Sequence changes in a minibinder against PhnG

The target was PhnG, a protein of the bacterial phosphonate C-P lyase system: MSSVNERPTDLPVDRSHRFELLAQLPERAAHELADHALTIVSGHVDIIVPPTVGMLMARAIDGAKGDQFNLAEILVTEARVTVNGHDGWAMVMGRRPDHALAVALIDACAEASPAVRTMVDRTIRHAASDRSASDARSWQDLAPTRVDFEISN

The starting design was an 81-residue minibinder: MEVSQDLRIFRDEEGWKIRYRVSVKEGSLEATASLPEDLLENDKSYSKDEVRELIRKLSEFRKEAERLAKEFIEFVKEASR

Modelled complex:
């Protein structure tokens, strides 16, 4: 049954939705939230999959033909950790090893601690609201990944 | 101009490393930094401070590599003008 009548700040975020919202956090917000979560959760961290850059293929079915075809290649960075035995996982857009590791840690800590889960859910709902407002004003900035170069001789 | 980029964490004889490579027709740039030697060792558990430091190192490496990559692309553009 839907919980739409509950107050928004009291509504839990399921883990699947949390994944999506965490992946969309700005870099600084993700780093800060991971730091806060690690402060709250006592224990140790295991890195199961270090940050790894890969490609996802978005696929679609042509309605007229019924054939599958590739719609887009999406660059992502994946990471997996455990915190006190609780799995955490991340898949974030771009070549962002630090972001992927931070999100994976947040995910694991939210599973390990109800206090962290509440803090994380509040933070990501706030960020989603702020992003909607920001998109209305300044979403034309292109800044997915910056590249700095030096020629080696 | 077509630009190819690769970022990878890998292990060699010197230990664990992170590498950023940028390739264009005219050449390539590669940046590399060392990571903790015991990354992904069996039974390795990280303290909170070790994980914070790893995030910091990864962030600093990515930002520096991106800065260098931008300079390389600008250099190639000027040289081909």
């Amino acid at each position: 049954m839907s919980s739409v009548n509950e107050r928004p700040t009291d509504l839990p975020v399921d883990r699947s939705h949390r994944f999506e919202l965490l992946a969309q956090l700005p870099e600084r917000a993700a780093h800060e939230l991971a730091d806060h979560a690690l402060t709250i959760v006592s224990g140790h961290v295991d890195i199961i999959v270090p940050p790894t850059v890969g490609m996802l293929m978005a696929r679609a079915i042509d309605g007229a033909k019924g054939d599958q075809f590739n719609l887009a290649e999406i660059l992502v960075t994946e990471a997996r950790v455990t915190v006190n035995g609780h799995d955490g996982w991340a898949m974030v857009m771009g070549r962002r090893p630090d972001h992927a590791l931070a999100v994976a840690l947040i995910d694991a800590c939210a599973e390990a601690s109800p206090a962290v889960r509440t803090m994380v859910d509040r933070t990501i709902r706030h960020a989603a609201s702020d992003r909607s407002a920001s998109d209305a004003r300044s979403w034309q900035d292109l800044a997915p990944t910056r590249v700095d170069f030096e020629i080696s001789n | 101009m077509e630009v190819s980029q690769d970022l990878r964490i890998f292990r060699d004889e010197e230990g664990w490393k992170i590498r950023y490579r940028v390739s264009v027709k005219e050449g390539s740039l590669e940046a590399t930094a060392s990571l903790p030697e015991d990354l992904l060792e069996n039974d390795k558990s990280y303290s909170k401070d070790e994980v914070r430091e790893l995030i910091r190192k990864l962030s600093e490496f990515r930002k520096e590599a991106e800065r260098l990559a931008k300079e390389f692309i600008e250099f190639v553009k000027e040289a081909s003008r």

The site combined a hydrophobic surface (target Leu38, Val45, Ile47, Pro50, Pro51, Pro97, Leu101 and Leu105) with several charged residues (target Glu27, Asp35, Arg95, Arg96 and Asp98). The binder laid its helix across this surface, with its first strand against target Arg95 and a loop alongside target residues 44 to 47. All structures and binding outcomes here were computed, and none was measured in the lab. Each trial was built on and compared with the best design up to that point, called the parent sequence.

1. E66R+E71Q+F72Y altered three positions in the binder's helix. Glu66 had no stable partner, Glu71 grazed target Asp148, and Phe72 rested on target Phe149. Predicted affinity decreased relative to the parent sequence, which was kept. The variant could not be placed reliably on the target. Removing two acids and adding an arginine shifted the charge considerably, but no single change could be blamed.

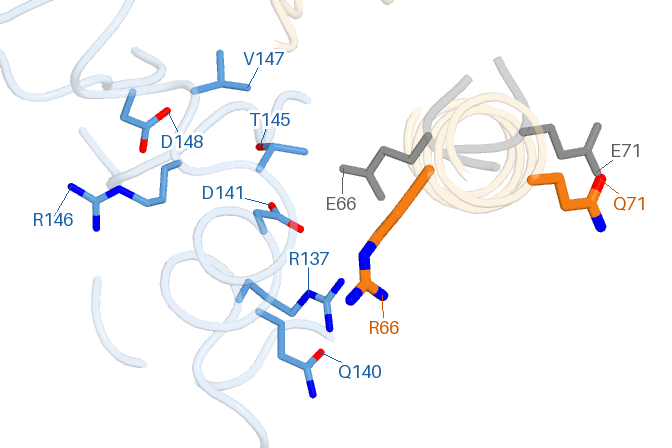
E66R and E71Q are shown near target Arg146, Val147 and Asp148, with old side chains gray, new ones orange and target residues blue. Throughout, dashed lines are the polar contacts of just the one model drawn; some don't hold up in repeat predictions, and the text doesn't count them.

2. Q5I+Y46L changed the binder's first strand and its loop. Gln5 lay against target Arg95 and hydrogen-bonded to it through the backbone, while Tyr46 paired backbone to backbone with target Val45 and touched both Val45 and Ile47. Due to these changes, the modelled interaction was reinforced, and the variant became the parent sequence. The pose shifted, but both backbone bonds survived, with Ile5 still on Arg95 and Leu46 on Ile47. Isoleucine favors strands and may have suited the aliphatic stem of the arginine, although the credit could not be divided between the two changes.

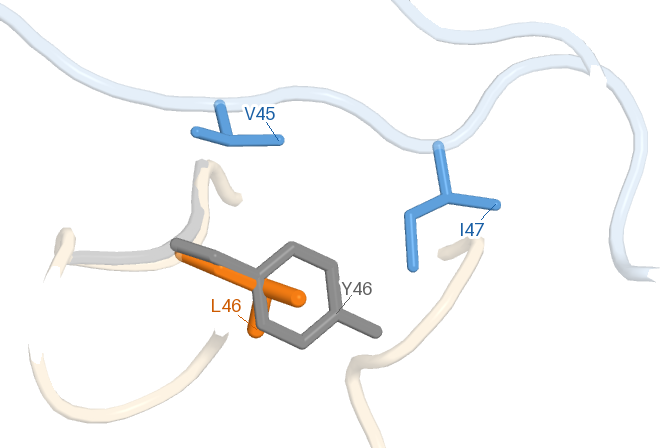
Y46L is shown beside target Val45 and Ile47.

3. I5V+I18F shortened binder Ile5, which sat on target Arg95, and enlarged binder Ile18, which only brushed target Pro97 from the second strand. The pair greatly weakened predicted binding and was dropped. No dependable pose emerged. A ring at position 18 may have crowded the binder's fold, though the smaller valine could also have contributed.

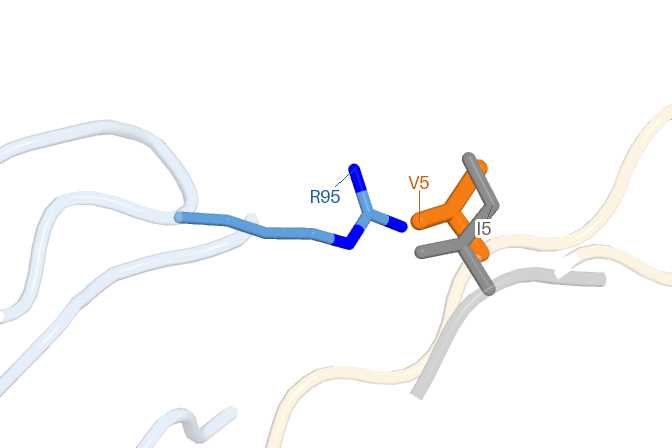
I5V is shown against target Arg95.

4. In I18V+L39M+K48L, binder Ile18 had skimmed target Pro97, Leu39 had leaned on target Ile47, and Lys48 had touched target Leu38 while hydrogen-bonding to the backbones of Leu38 and Val41. Computed affinity fell sharply, and the parent sequence stood. Val18 and Met39 made no lasting contacts, and Leu48 kept only the packing on Leu38. Binder Arg52 also lost its bond to the backbone of target Asp35, so the cost may have come from several small losses together.

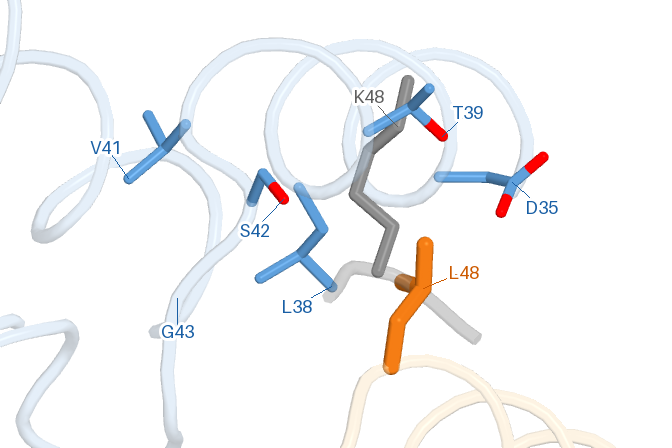
K48L is shown near target Leu38, Val41 and Ser42.

5. I18V+L39V+K44Y trimmed binder Ile18, at the edge of target Pro97, and Leu39, on target Ile47, and replaced Lys44, which lightly touched target Asp46. Due to this set, the predicted interaction was badly undermined, and it was discarded. The complex had no reliable arrangement. Two smaller side chains might have loosened the binder's packing, and tyrosine removed a positive charge near an acid, but neither idea was tested separately.

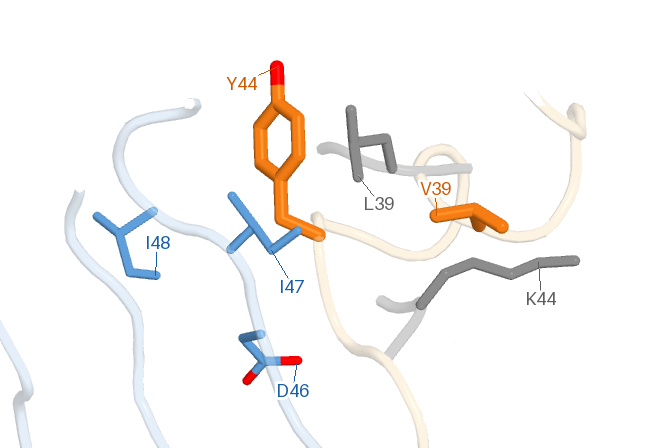
K44Y and L39V are overlaid on the parent's pose near target Asp46, Ile47 and Ile48.

6. I5L+L58K+S59Y replaced binder Ile5 on target Arg95, Leu58 on target Pro97 and Asp98, and Ser59 on Asp98. The combination severely weakened modelled binding and was not kept. Its placement on the target was uncertain. Although a lysine near Asp98 might seem attractive, it put a charge where leucine had covered a proline, and tyrosine probably needed more room than serine had left.

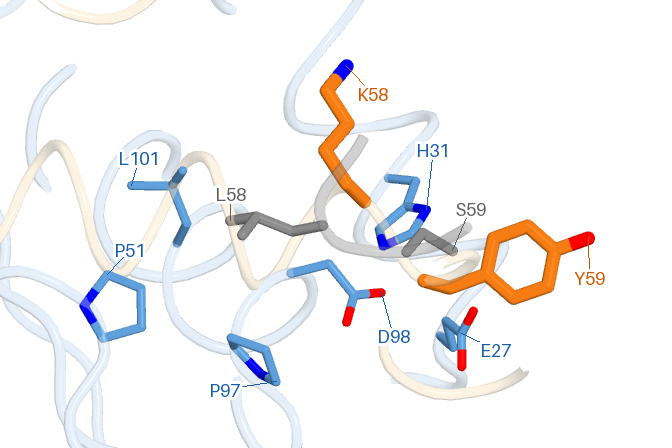
L58K and S59Y are overlaid on the parent's pose near target His31, Pro97 and Asp98.

7. L40F+S45D changed the binder's loop, where Leu40 touched target Ile47, Ile48 and Pro50, and Ser45 lay on target His44 and hydrogen-bonded to Asp46. Predicted affinity was roughly maintained, and the parent sequence stayed. Phe40 exchanged Ile48 for Pro51, Asp45 moved its hydrogen bond to His44, and binder Leu46 picked up target Val45. The loop seemed to have traded contacts for others of similar worth.

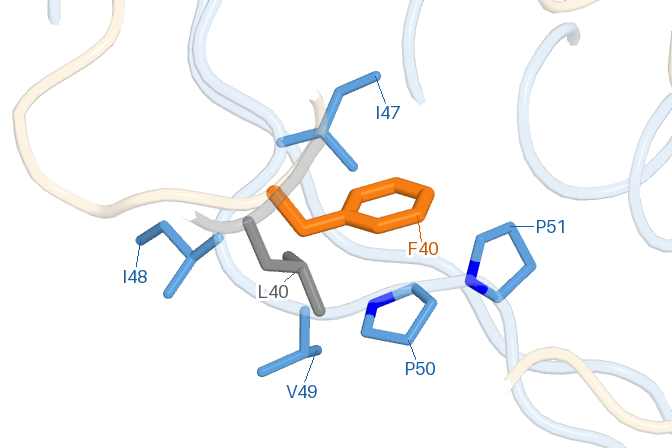
L40F is shown near target Ile47, Pro50 and Pro51, with the old binder superimposed on the new pose.

8. K48P acted alone at the start of the binder's helix, where the lysine touched target Leu38 and bonded to the backbones of Leu38 and Val41. Due to K48P, the computed interaction was reinforced, and the variant became the parent sequence. Pro48 gave up those contacts and settled against target Ser42. Proline fits well in the first turn of a helix and may have stiffened it. The lysine's hydrogen bonds were evidently dispensable, so their loss alone was unlikely to explain trial 4.

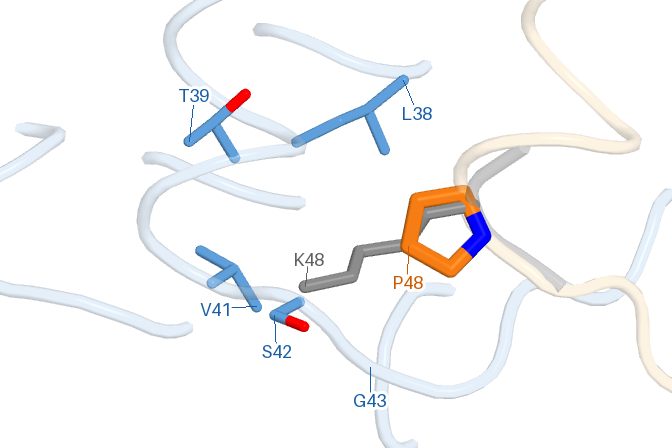
K48P is shown near target Leu38, Val41 and Ser42.

9. F10Y added a hydroxyl to a residue in the binder's first strand that had no persistent contact with the target. It left predicted binding essentially unchanged and was not adopted. Tyr10 found no partner either, as expected for a conservative change away from the interface.

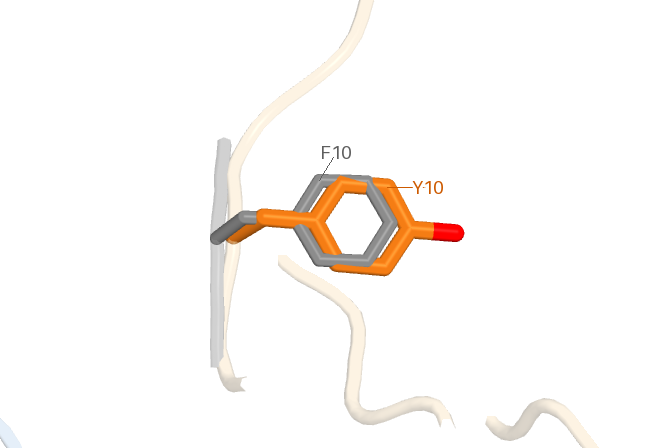
F10Y is shown with no target residue near enough to draw.

10. L7I+W16F+R62M changed three of the binder's contact residues. Leu7 touched target Val53, Arg95 and Pro97, Trp16 touched target Pro50, and Arg62 formed salt bridges with target Glu27 and Asp98 while lying against the like-charged Arg96. Modelled affinity decreased steeply, and the parent sequence was retained. No trustworthy pose was found. Methionine could form neither salt bridge, a plausible cause, but the other two changes may have cost packing as well.

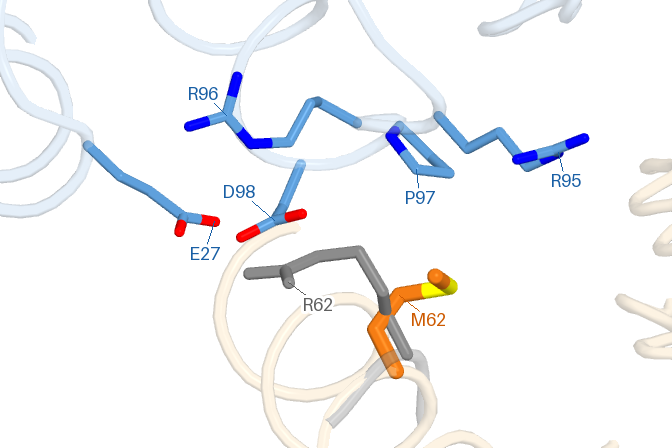
R62M is shown among target Glu27, Arg96 and Asp98.

11. In E2R+L39F+L54M, binder Glu2 had no regular partner, Leu39 by now only grazed target Ile47, and Leu54 rested on target Leu101. The predicted interaction was largely undisturbed by these changes, and none was carried forward. Arg2 stayed free, Phe39 lay on target Ile47 and Pro50, and Met54 kept Leu101. Flexible methionine apparently stood in for leucine, while the added aromatic contact brought no net gain.

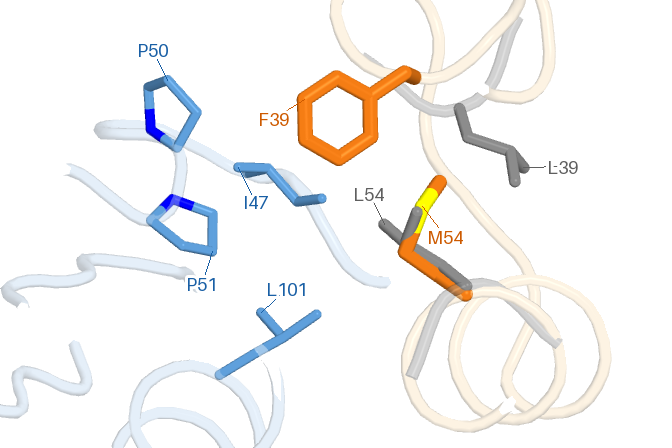
L54M and L39F are shown with target Ile47, Pro50 and Leu101.

12. V51P+L54F changed the hydrophobic face of the binder's helix, where Val51 met target Val45 and Leu105 and Leu54 met target Leu101. The pair strongly weakened computed binding and was rejected. The variant had no well-defined position on the target. A proline further into the helix than position 48 could have disrupted its backbone bonding, and a rigid ring may have fitted less easily than methionine at 54.

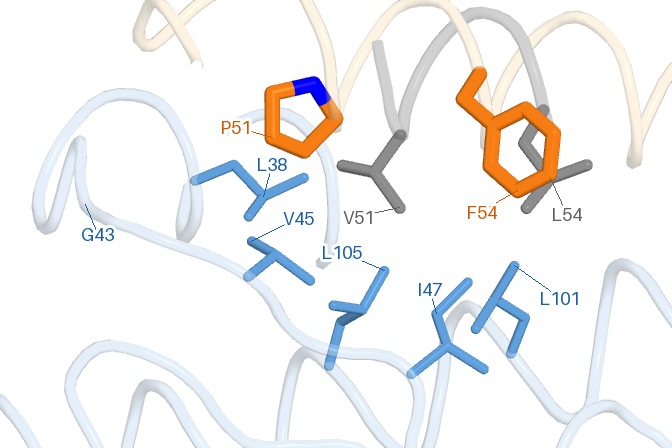
L54F and V51P are overlaid on the parent's pose near target Val45, Leu101 and Leu105.

13. I5T+K44M+S45G replaced binder Ile5 on target Arg95, Lys44 at the fringe of target Val45 and Asp46, and Ser45, which touched target His44 and bonded to Asp46. Predicted affinity dropped far below that of the parent sequence, which remained in place. The binding mode was unresolved. Glycine may have loosened the loop next to its backbone pairing with the target, and threonine offered Arg95 less nonpolar surface.

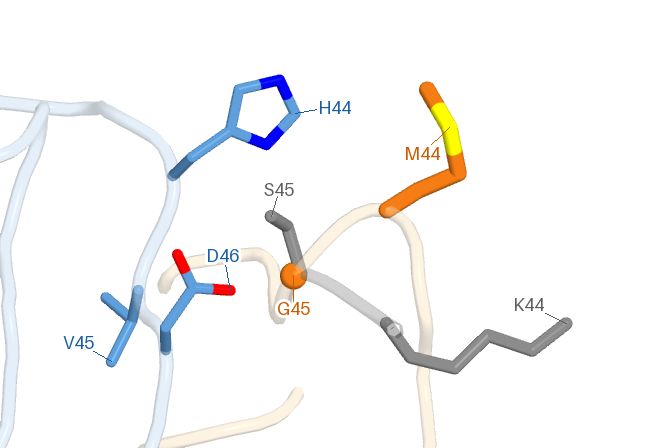
S45G and K44M are shown beside target His44, Val45 and Asp46.

14. L29K+E41D+N42L changed binder Leu29 in the third strand and Glu41 and Asn42 in the loop, none of which held a steady target contact in the parent sequence. Due to this set, the modelled interaction was greatly reinforced, and the variant became the new parent. Lys29 and Asp41 made no stable contacts, and Leu42 just reached target Ile47 and Pro50. Binder Ile9 gained target Pro50 and Ile55 gained target Leu105, while Leu40 lost Ile47. The binder may have seated itself better, but these modest differences did not explain so large a gain.

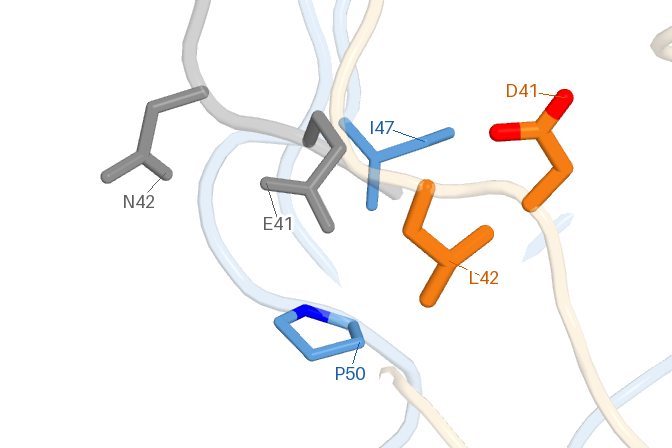
N42L and E41D are shown near target Ile47 and Pro50, with the old binder superimposed on the new pose.

15. L7I was a single change to the binder leucine that lay against target Arg95 and Pro97. It weakened predicted binding, so leucine stayed. Ile7 kept Arg95 but lost Pro97, suggesting that a side chain branching closer to the backbone could not reach both. This change may therefore have contributed to the result of trial 10.

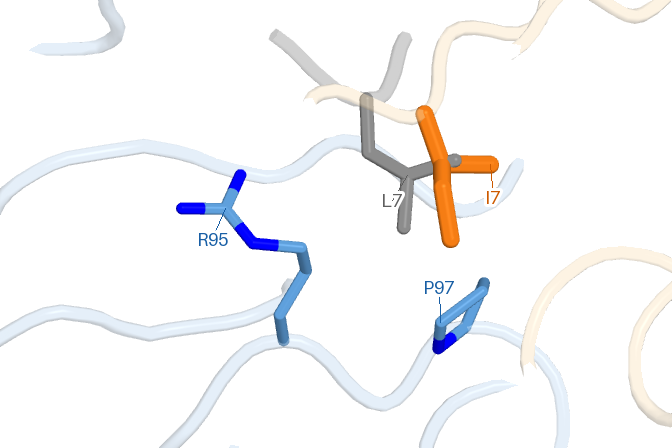
L7I is shown with target Arg95 and Pro97.

16. L46W+S59T enlarged binder Leu46, which touched target Ile47 and paired with the backbone of Val45, and binder Ser59, which sat on target Asp98. Computed affinity decreased markedly, and the parent sequence was kept. Trp46 preserved its predecessor's contacts and added packing on Val45, while Thr59 added target His31 and a hydrogen bond to Asp98. Binder Leu42 also settled on target Pro50. However, binder Val51 lost target Leu38 and Ile55 lost target Leu105, so the extra bulk may have bought local contacts by displacing the helix.

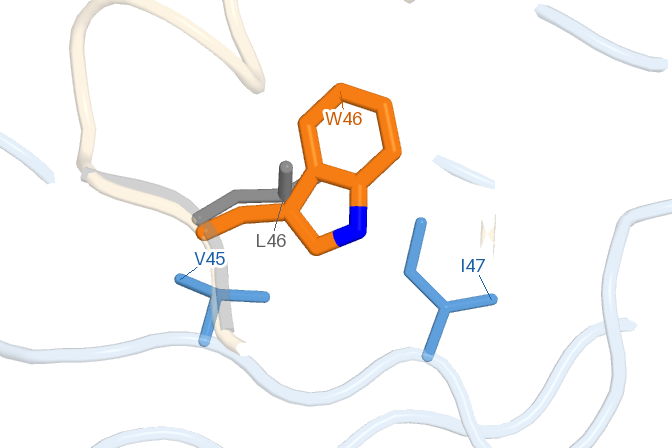
L46W is shown beside target Val45 and Ile47.

17. I5Y replaced the binder isoleucine resting on target Arg95. The predicted interaction was practically undisturbed by this change, and isoleucine was retained. Tyr5 lay on Arg95 too, suggesting that either a ring or an aliphatic group could cover the arginine. The losses in trials 3, 6 and 13 could thus have come from the changes that accompanied those at position 5.

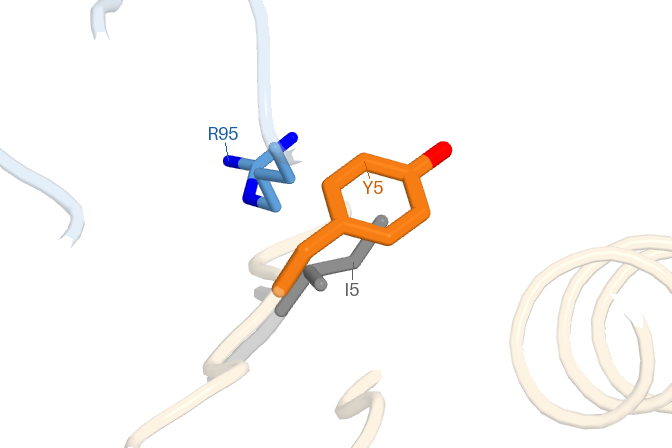
I5Y is shown against target Arg95.

18. L42V+S59H+R62F replaced binder Leu42, lightly touching target Ile47 and Pro50, Ser59 on target Asp98, and Arg62, which bridged target Glu27 and Asp98 beside Arg96. The set greatly weakened modelled binding and was dropped. No credible pose was obtained. Losing both salt bridges while placing two rings in this polar region was a likely cause, although the three effects were not separated.

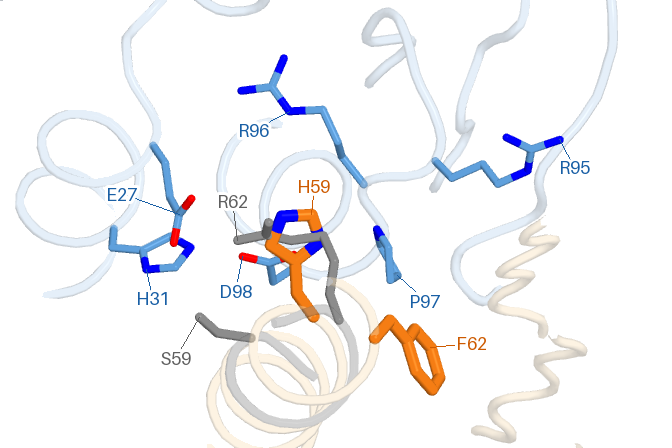
R62F and S59H are overlaid on the parent's pose near target Glu27, Arg96 and Asp98.

The best design came from trial 14 and carried Q5I+L29K+E41D+N42L+Y46L+K48P. It had a confidently modelled interface and was predicted to bind far better than the starting design.

Its sequence was: MEVSIDLRIFRDEEGWKIRYRVSVKEGSKEATASLPEDLLDLDKSLSPDEVRELIRKLSEFRKEAERLAKEFIEFVKEASR

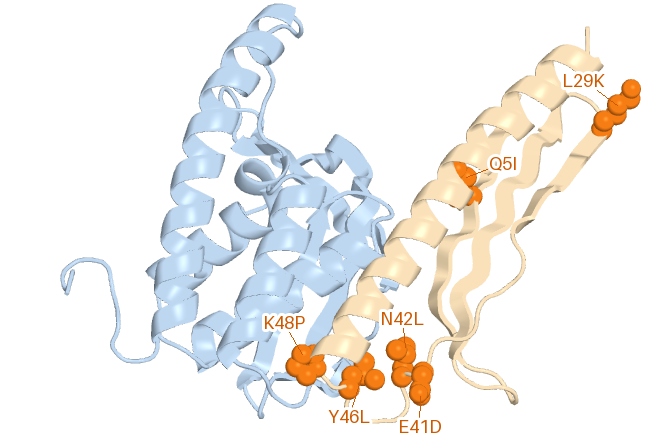
The whole final complex is shown with the target pale blue, the binder pale orange and the side chains that differ from the start as orange spheres.

For this target, the predictions favor a helix with an aliphatic face, in which binder Val51, Leu54, Ile55 and Leu58 cover target Leu38, Val45, Pro97, Leu101 and Leu105. Around that face they favor basic residues opposite the target's acids, with binder Arg52 on Asp35, Arg62 on Glu27 and Asp98, and Lys63 on Glu27, although none of these was tested alone. The clearest individual preferences are proline at binder position 48, by target Ser42, and leucine over isoleucine at position 7, reaching both target Arg95 and Pro97. Position 5 accepts isoleucine or tyrosine against Arg95. The favored design also pairs the backbone of binder Leu46 with target Val45 and gathers binder Ile9, Trp16 and, more loosely, Leu42 around target Pro50.

On the evidence of combined changes only, the predictions disfavor removing the charge at binder position 62, enlarging Ser59, putting a charge at 58, pairing proline at 51 with a ring at 54, and altering Ile18. They also give no reason to add bulk merely to gain contacts, particularly if it draws the helix away from target Leu38 and Leu105.